The target is a response receiver protein from Geotalea, possibly a single domain of a larger chain. Its site is a largely hydrophobic helical surface beside a loop, and the binder is a nanobody.

Target sequence: MASAKNEKKARILIAEDDPMASNLLQNMLDLIGFDTDVAQTGAEAVKMWEQGEYDLITMDVQMPRMDGLTATRIIREKEKATGGHIPIVAMSAHTFSEDEEKGYAAGMDAYLTKPLDLEHGLATIKALIEC

Starting nanobody sequence: QVQLVESGGGLAQAGGSLRLSCAASGRISSLVLMAWFRQPPGKEREFVAAGLVLADITYYADSVKGRFTISRDNAKNTVYLQMNSLKPEDTAVYYCAATRRLSVSDSRYYQYWGQGTQVTVSS

Computed backbone of the complex, before any changes:
Amino acid sequence: MASAKNEKKARILIAEDDPMASNLLQNMLDLIGFDTDVAQTGAEAVKMWEQGEYDLITMDVQMPRMDGLTATRIIREKEKATGGHIPIVAMSAHTFSEDEEKGYAAGMDAYLTKPLDLEHGLATIKALIEC
Amino acid sequence: QVQLVESGGGLAQAGGSLRLSCAASGRISSLVLMAWFRQPPGKEREFVAAGLVLADITYYADSVKGRFTISRDNAKNTVYLQMNSLKPEDTAVYYCAATRRLSVSDSRYYQYWGQGTQVTVSS
């Protein structure tokens, strides 16, 4: 292939508590050329982000125990000490402007509606990774 | 945009088999999932089976696992539902559906629908 991206696949952390939803997104991203891991809670997402090397997080806003907004705030606070800014894409069934504003206030970089339109979602993910 | 045409429905006896076909045409390159739903008499439409368009990954309702197989012929842009070990409970109108969204079993997020084909299974 003619793409320079074949040296290393971008690695995405999927934070999603529904196993069917996470499996479907993981399968599609793998087919498109990404590596992925799955976290089932916000706390697990924070831990995995700390322990691994990821290029982007897709973060479901609504998860049990620790939600995506809380996980994002924690990541951003830790980044003050360590540097960097991992791209975080919010995933939510809700698109009201108040909900989006909470996502951005927590430090998310984009906000996408579930169930994801694949073309739009990929365009967003690729744009954030290339920044 | 996307058009779906089902065929292959009809009458079967319990224990028998039928094969449904769904030919897709139009702007199909952006589809993520193609699926079969069914509506039994007097009941709401329910999920039967789905497959990813570009991969050999399939999903089944519990009531049909082991009896039904979804498959795809990419050259013909056609999805099949092989229905074996048919039961009277399988009697329904079967619909082919397709979506650009990442949702397997929720009919609300399927954008494109065929006209339906009747399957009747007698005792």
């Amino acid at each position: 292939m003619a793409s320079a991206k074949n040296e290393k696949k971008a690695r995405i952390l999927i934070a999603e508590d529904d196993p069917m939803a996470s499996n479907l997104l993981q399968n599609m991203l793998d087919l498109i050329g990404f590596d992925t891991d799955v976290a089932q809670t916000g706390a697990e997402a924070v831990k995995m982000w700390e322990q691994g090397e990821y290029d982007l997080i897709t973060m479901d806003v609504q998860m049990p125990r620790m939600d995506g907004l809380t996980a994002t705030r924690i990541i951003r606070e830790k980044e003050k000490a360590t540097g960097g800014h991992i791209p975080i894409v919010a995933m939510s069934a809700h698109t009201f402007s108040e909900d989006e504003e909470k996502g951005y206030a927590a430090g998310m970089d984009a906000y996408l509606t579930k169930p994801l339109d694949l073309e739009h979602g990929l365009a967003t993910i690729k744009a954030l990774i290339e920044c | 945009q996307v058009q779906l045409v089902e065929s292959g429905g009809g009458l079967a006896q319990a224990g028998g088999s039928l094969r449904l076909s769904c030919a897709a045409s139009g702007r199909i390159s952006s589809l993520v999932l193609m699926a079969w739903f069914r509506q039994p008499p007097g009941k709401e439409r329910e999920f039967v089976a789905a497959g990813l368009v570009l991969a050999d990954i399939t999903y089944y309702a519990d009531s049909v696992k082991g009896r039904f197989t979804i498959s795809r012929d990419n050259a013909k842009n056609t999805v099949y539902l092989q229905m074996n070990s048919l039961k009277p409970e399988d009697t329904a109108v079967y619909y082919c559906a397709a979506t650009r969204r990442l949702s397997v079993s929720d009919s609300r997020y399927y954008q494109y629908w065929g006209q339906g084909t009747q399957v009747t299974v007698s005792s």

Residues are numbered sequentially along each chain, not by an antibody scheme. The structures and binding effects here are all model predictions, and experiments might show something different.

At the start, the binder's CDR2 lies against the target's helical Leu24, Asn27, Met28 and Leu31. CDR3 follows the target's Pro115 and Leu116, with backbone hydrogen bonds from binder Leu102 to target Leu116 and from binder Arg100 to target Leu118. Each variant is compared with the reference, the best design up to that point, and every substitution is in the binder.

If valine 104 to leucine and tyrosine 109 to tryptophan go into the binder, is the complex more or less stable? More stable, by prediction. In CDR3, the longer Leu104 trades the target's Leu24 for Met20, while Trp109 offers a broader ring to target Pro115. Binder Arg101 also gains target Asp117, and binder Val32 loses target Met28. Both new side chains plausibly suit their nonpolar partners, though neither can be credited alone. This variant becomes the reference.

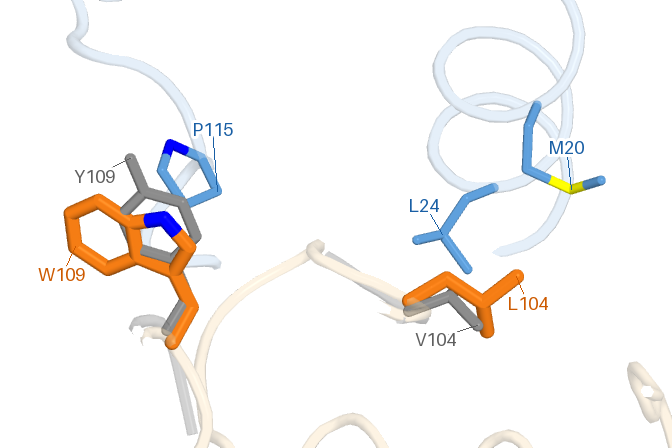
Valine 104 to leucine and tyrosine 109 to tryptophan near target Met20, Leu24 and Pro115, with old side chains gray, new ones orange and target residues blue. Here and below, any dashes link polar atoms that lie close in one sampled model; the text goes by what most predictions agree on, which may be fewer bonds.

Is the valine 32 to leucine version a better binder than the reference? No, it is predicted to be poorer. This CDR1 residue exchanges the target's Leu118 for Met28, and binder Arg101 loses touch with target Leu116. The extra length seems to move a contact rather than add one, so valine stays.

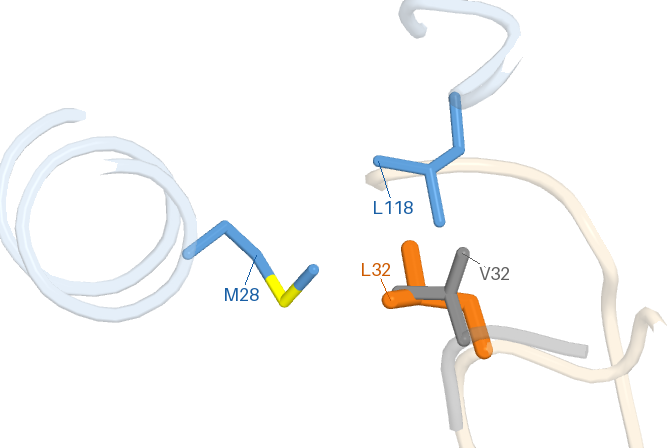
Valine 32 to leucine, with target Met28 and Leu118.

Is leucine 52 to phenylalanine predicted to strengthen or weaken binding? It is predicted to strengthen it. The CDR2 leucine touches only the target's Met28, whereas the ring spreads across Leu24, Asn27, Met28 and Leu31. A flat hydrophobic side chain probably covers this helix face more fully. Phe52 joins the reference.

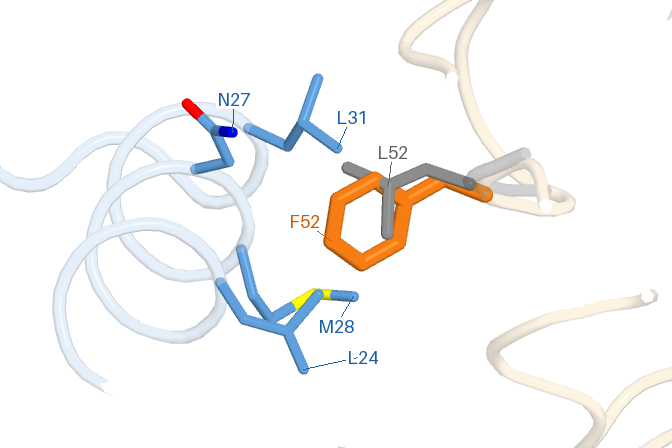
Leucine 52 to phenylalanine, with target Leu24, Asn27, Met28 and Leu31.

Do valine 32 to isoleucine, leucine 102 to asparagine and serine 103 to arginine damage binding? They do; predicted binding suffers greatly, and the nanobody can no longer be placed reliably. In the reference, Val32 meets target Leu118, Ser103 meets target Pro115, and Leu102 nestles among target Leu24, Leu25, Met28 and Leu116. A polar amide in that oily hollow is a likely culprit, but the substitutions are not separated. None is kept.

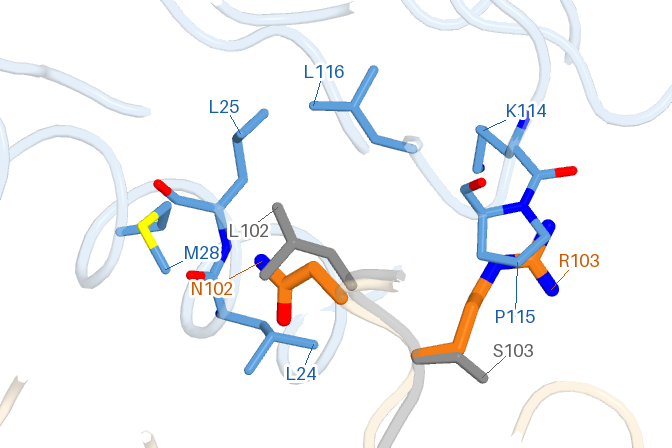
Leucine 102 to asparagine and serine 103 to arginine, laid onto the reference pose beside target Leu24, Leu25, Met28, Pro115 and Leu116.

With leucine 102 to phenylalanine, is the complex more or less stable? Less stable, according to the model. The ring keeps leucine's partners and backbone hydrogen bond, and also reaches target Leu118. Binder Ser30 gains target Glu119, and binder Val32 regains target Met28. These contacts do not explain the decline, and the reference keeps leucine.

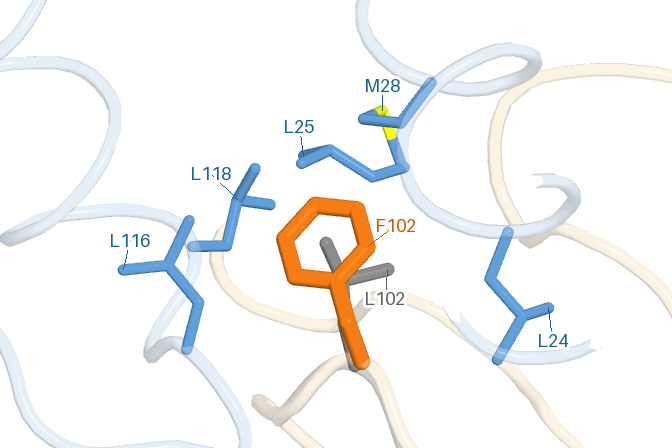
Leucine 102 to phenylalanine, with target Leu24, Leu25, Met28, Leu116 and Leu118.

Does isoleucine 57 to phenylalanine make a better binder than the reference? No, a far poorer one is predicted, with no dependable binding geometry. Ile57 in CDR2 rests against the target's Asn27 and Leu31, right where binder Phe52 also lies. There may be no room for another ring, and isoleucine remains.

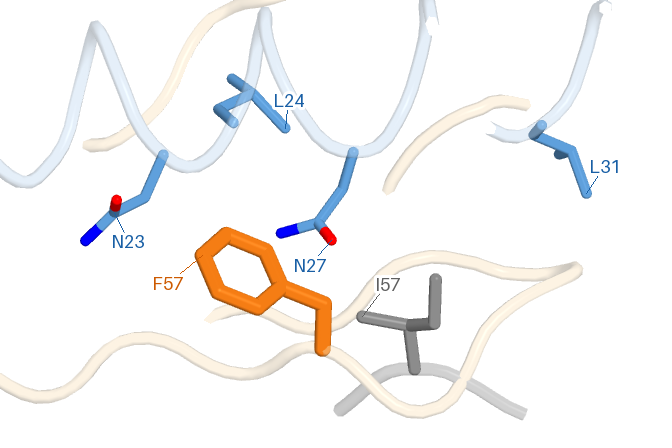
Isoleucine 57 to phenylalanine, with target Asn23, Leu24, Asn27 and Leu31.

Are leucine 54 to arginine and leucine 102 to phenylalanine expected to strengthen or weaken binding? They are expected to weaken it sharply, leaving the docking uncertain. Phe102 alone still docks in the hydrophobic hollow, so the further damage points to Arg54. Since Leu54 has no consistent contact with the target, the effect may be indirect, perhaps through the shape of CDR2. The reference is unchanged.

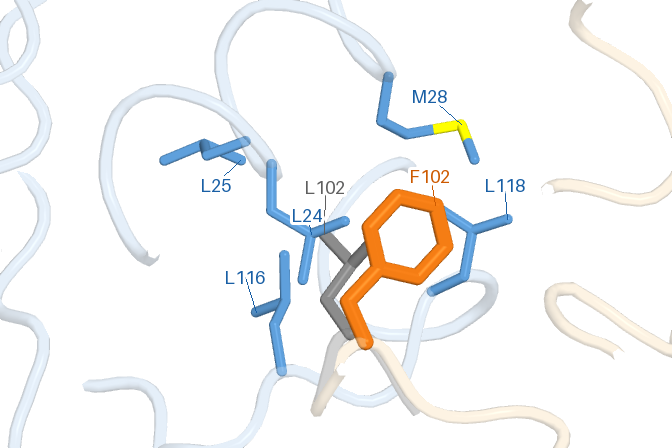
Leucine 102 to phenylalanine, laid onto the reference pose beside target Leu24, Leu25, Met28, Leu116 and Leu118.

Is binding harmed by isoleucine 57 to asparagine, arginine 101 to serine and leucine 104 to valine? It is; predicted binding falls steeply and no trustworthy complex emerges. Ile57 normally touches target Asn27 and Leu31, and Leu104 touches target Met20. Arg101 runs along target Pro115, Leu116 and Asp117 and hydrogen-bonds to the proline's backbone. Smaller or more polar replacements could erode all these contacts, so the blame cannot be assigned. The variant is dropped.

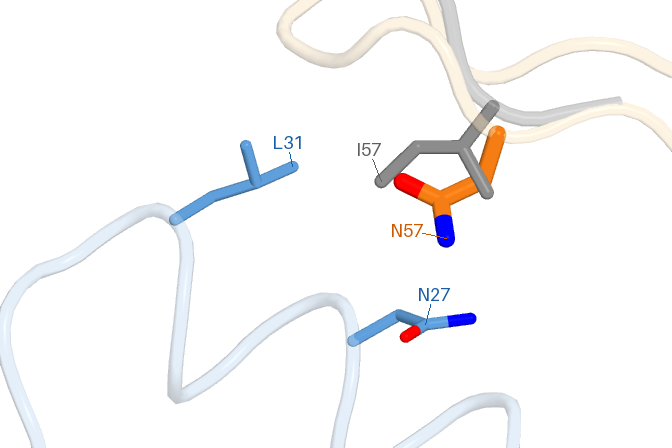
Isoleucine 57 to asparagine, laid onto the reference pose beside target Asn27 and Leu31.

If the binder takes phenylalanine 52 to leucine, tyrosine 59 to arginine and serine 103 to threonine, is the complex more or less stable? Far less stable in the prediction, which settles on no clear arrangement. The variant gives up the helpful ring at 52 and adds a branch beside target Pro115. It also removes CDR2's Tyr59, which lies against target Met20 and Leu24 and hydrogen-bonds to target Asn23 and Asn27. Arginine probably cannot fill that double role, though its share of the loss is unknown. Nothing carries forward.

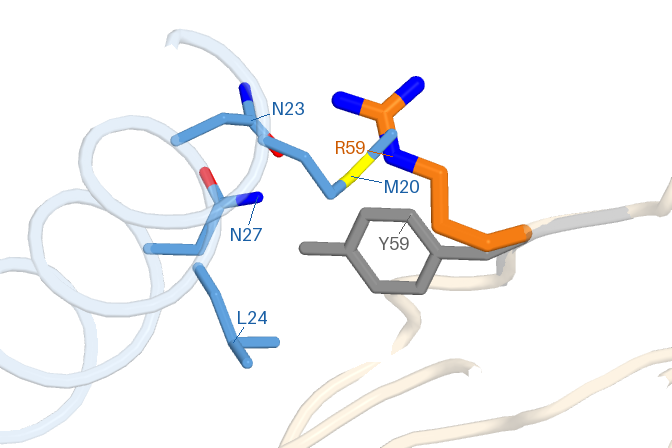
Tyrosine 59 to arginine, laid onto the reference pose beside target Met20, Asn23, Leu24 and Asn27.

Is the version with arginine 101 to aspartate and serine 103 to aspartate a better binder than the reference? No, it is modelled as much poorer, and its position on the target is unresolved. Both original residues touch the target's Pro115, and Arg101 also reaches Asp117. The new carboxylates may be repelled by that aspartate and costly to bury against the proline. Arg101 and Ser103 stay.

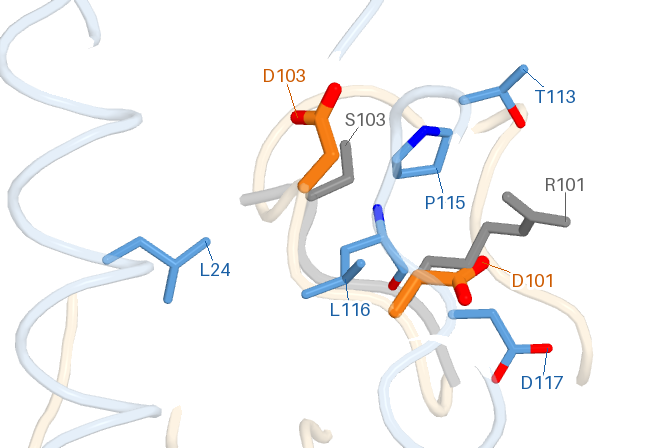
Arginine 101 to aspartate and serine 103 to aspartate, with target Leu24, Thr113, Pro115, Leu116 and Asp117.

Are valine 32 to leucine, arginine 100 to serine and leucine 102 to phenylalanine predicted to strengthen or weaken binding? They are predicted to strengthen it greatly. Leu32 now holds both Met28 and Leu118 of the target. Ser100 keeps the backbone bond to target Leu118 and adds a hydrogen bond to target Asp117. Phe102 retains leucine's contacts while extending to target Asp117 and Leu118, and binder Arg27 forms a salt bridge with target Glu119.

Leu32 and Phe102 each fare worse as single substitutions, so their value appears to depend on their surroundings. Perhaps the small serine lets the larger side chains settle, but it is never tested alone. This variant becomes the reference.

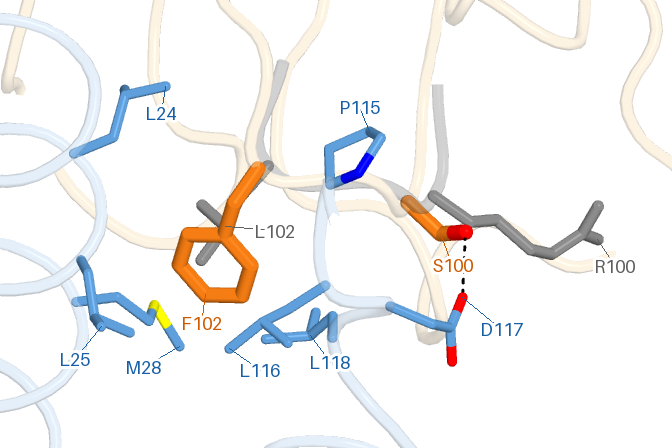
Leucine 102 to phenylalanine and arginine 100 to serine, with target Leu24, Leu25, Met28, Pro115, Leu116, Asp117 and Leu118.

Do leucine 32 to glycine, serine 100 to threonine and phenylalanine 102 to leucine damage binding? They do; computed binding suffers. Gly32 loses target Met28 and only grazes Leu118. Thr100 lacks the hydrogen bond to target Asp117, and Leu102 no longer presses against target Leu116 or Asp117, although the backbone bonds survive. Binder Leu33 loses target Leu24, while binder Arg101 regains target Leu116. The interface looks less well filled overall, and the reference stands.

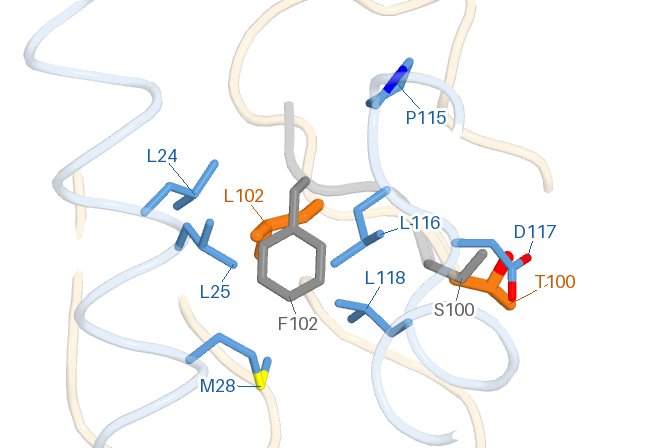
Phenylalanine 102 to leucine and serine 100 to threonine, with target Leu24, Leu25, Met28, Pro115, Leu116, Asp117 and Leu118.

With phenylalanine 102 to tyrosine, is the complex more or less stable? Much less stable, the model suggests, and it finds no convincing fit. The only addition is a hydroxyl, on a ring surrounded by target Leu24, Leu25, Met28, Leu116 and Leu118. That group probably lacks either space or a hydrogen-bonding partner there. Phenylalanine is retained.

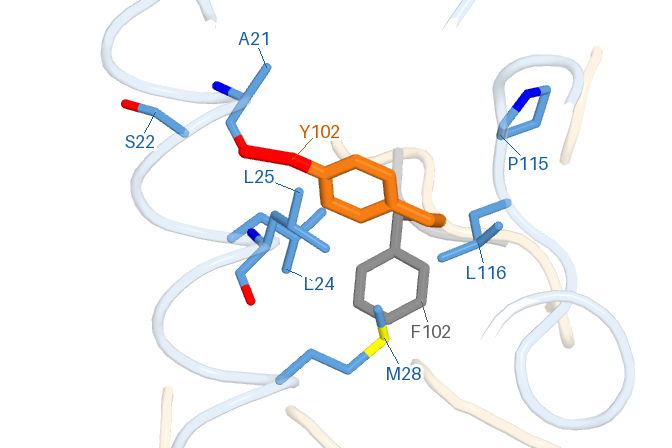
Phenylalanine 102 to tyrosine, with target Ala21, Ser22, Leu24, Leu25, Met28, Pro115 and Leu116.

Do leucine 32 to tyrosine and phenylalanine 52 to isoleucine make a better binder than the reference? No, the prediction is far poorer, with the binding mode in doubt. Leu32 and Phe52 both touch the target's Met28, the former also meeting Leu118 and the latter Leu24 and Asn27. Tyrosine may crowd its spot while isoleucine leaves the helix less covered, and either could be responsible. Neither is adopted.

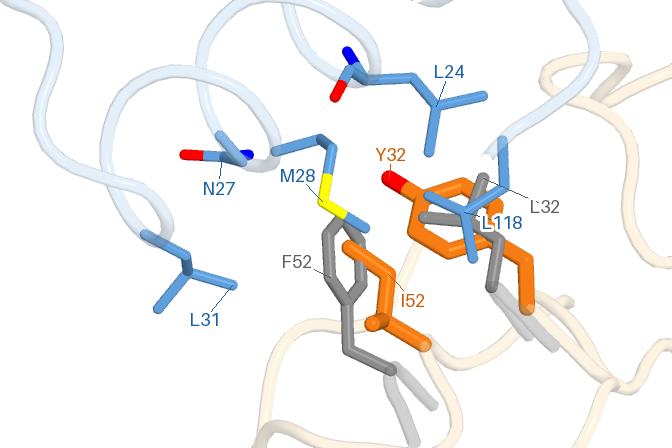
Phenylalanine 52 to isoleucine and leucine 32 to tyrosine, with target Leu24, Asn27, Met28, Leu31 and Leu118.

Is the binder's leucine 31 to tryptophan predicted to strengthen or weaken binding? It is predicted to weaken it severely. This CDR1 leucine only brushes target Leu118, whereas tryptophan reaches the target's Leu31, Ile32, Leu118, Glu119 and Leu122, and binder Phe52 gains target Leu118. However, binder Leu32 loses target Met28 and Leu118, and the salt bridge from binder Arg27 to target Glu119 disappears. The bulky ring seems to win its contacts by displacing more useful ones, so leucine stays.

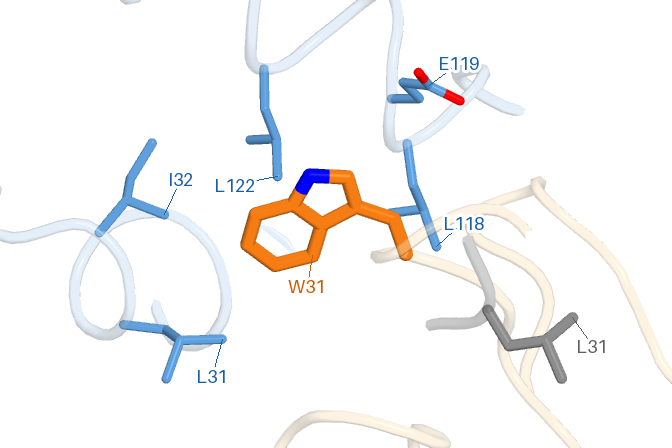
Binder leucine 31 to tryptophan, with target Leu31, Ile32, Leu118, Glu119 and Leu122.

Is binding harmed by phenylalanine 52 to tryptophan, alanine 55 to glutamine and tyrosine 59 to valine? It is; expected binding drops heavily, and the model cannot orient the nanobody with confidence. Tryptophan and glutamine add bulk where Phe52 covers the target helix and Ala55 sits against target Leu31. Valine cannot supply Tyr59's hydrogen bonds to target Asn23 and Asn27. Crowding and lost bonds are both plausible causes, and the variant is set aside.

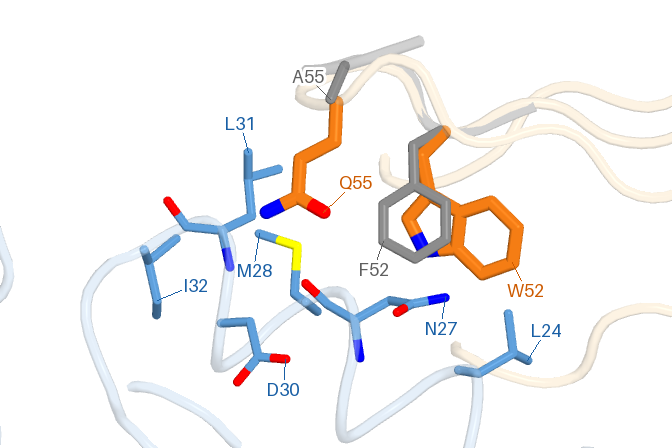
Phenylalanine 52 to tryptophan and alanine 55 to glutamine, laid onto the reference pose beside target Leu24, Asn27, Met28, Asp30, Leu31 and Ile32.

The best design overall carries valine 32 to leucine, leucine 52 to phenylalanine, arginine 100 to serine, leucine 102 to phenylalanine, valine 104 to leucine and tyrosine 109 to tryptophan. It is predicted to bind far better than the starting nanobody, with a confidently modelled interface.

Final nanobody sequence: QVQLVESGGGLAQAGGSLRLSCAASGRISSLLLMAWFRQPPGKEREFVAAGFVLADITYYADSVKGRFTISRDNAKNTVYLQMNSLKPEDTAVYYCAATSRFSLSDSRWYQYWGQGTQVTVSS

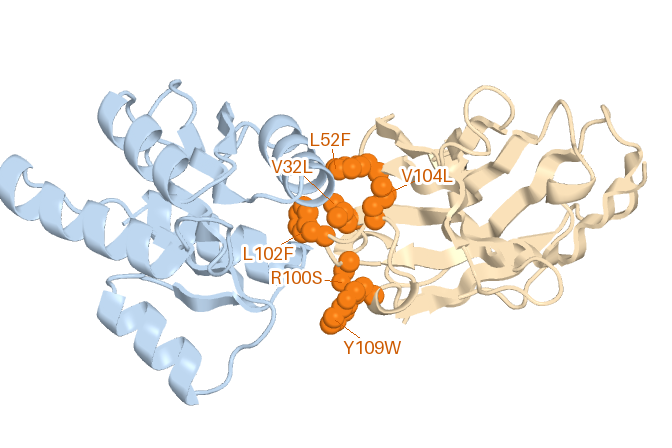
The whole final complex, with the target pale blue, the binder pale orange and side chains that differ from the start as orange spheres.

What does this target want from a binder? The predictions favor close hydrophobic cover of its Leu24, Leu25, Met28, Leu116 and Leu118, with CDR3 backbone bonds to the last two. Binder position 102 is central and suits phenylalanine when Leu32 and Ser100 accompany it, while phenylalanine at 52 helps as a single substitution. Around this core, the favored design keeps Ala55 and Ile57 against the helix, Leu104 on target Met20, and Arg101, Ser103 and Trp109 on target Pro115. Its polar links run from Tyr59 to target Asn23 and Asn27, Ser100 to target Asp117, and Arg27 to target Glu119.

The predictions disfavor polar groups at binder position 102, paired aspartates at 101 and 103, phenylalanine at 57, tryptophan at 31 and probably arginine at 54. Extra bulk appears to pay only where it leaves the neighboring contacts intact.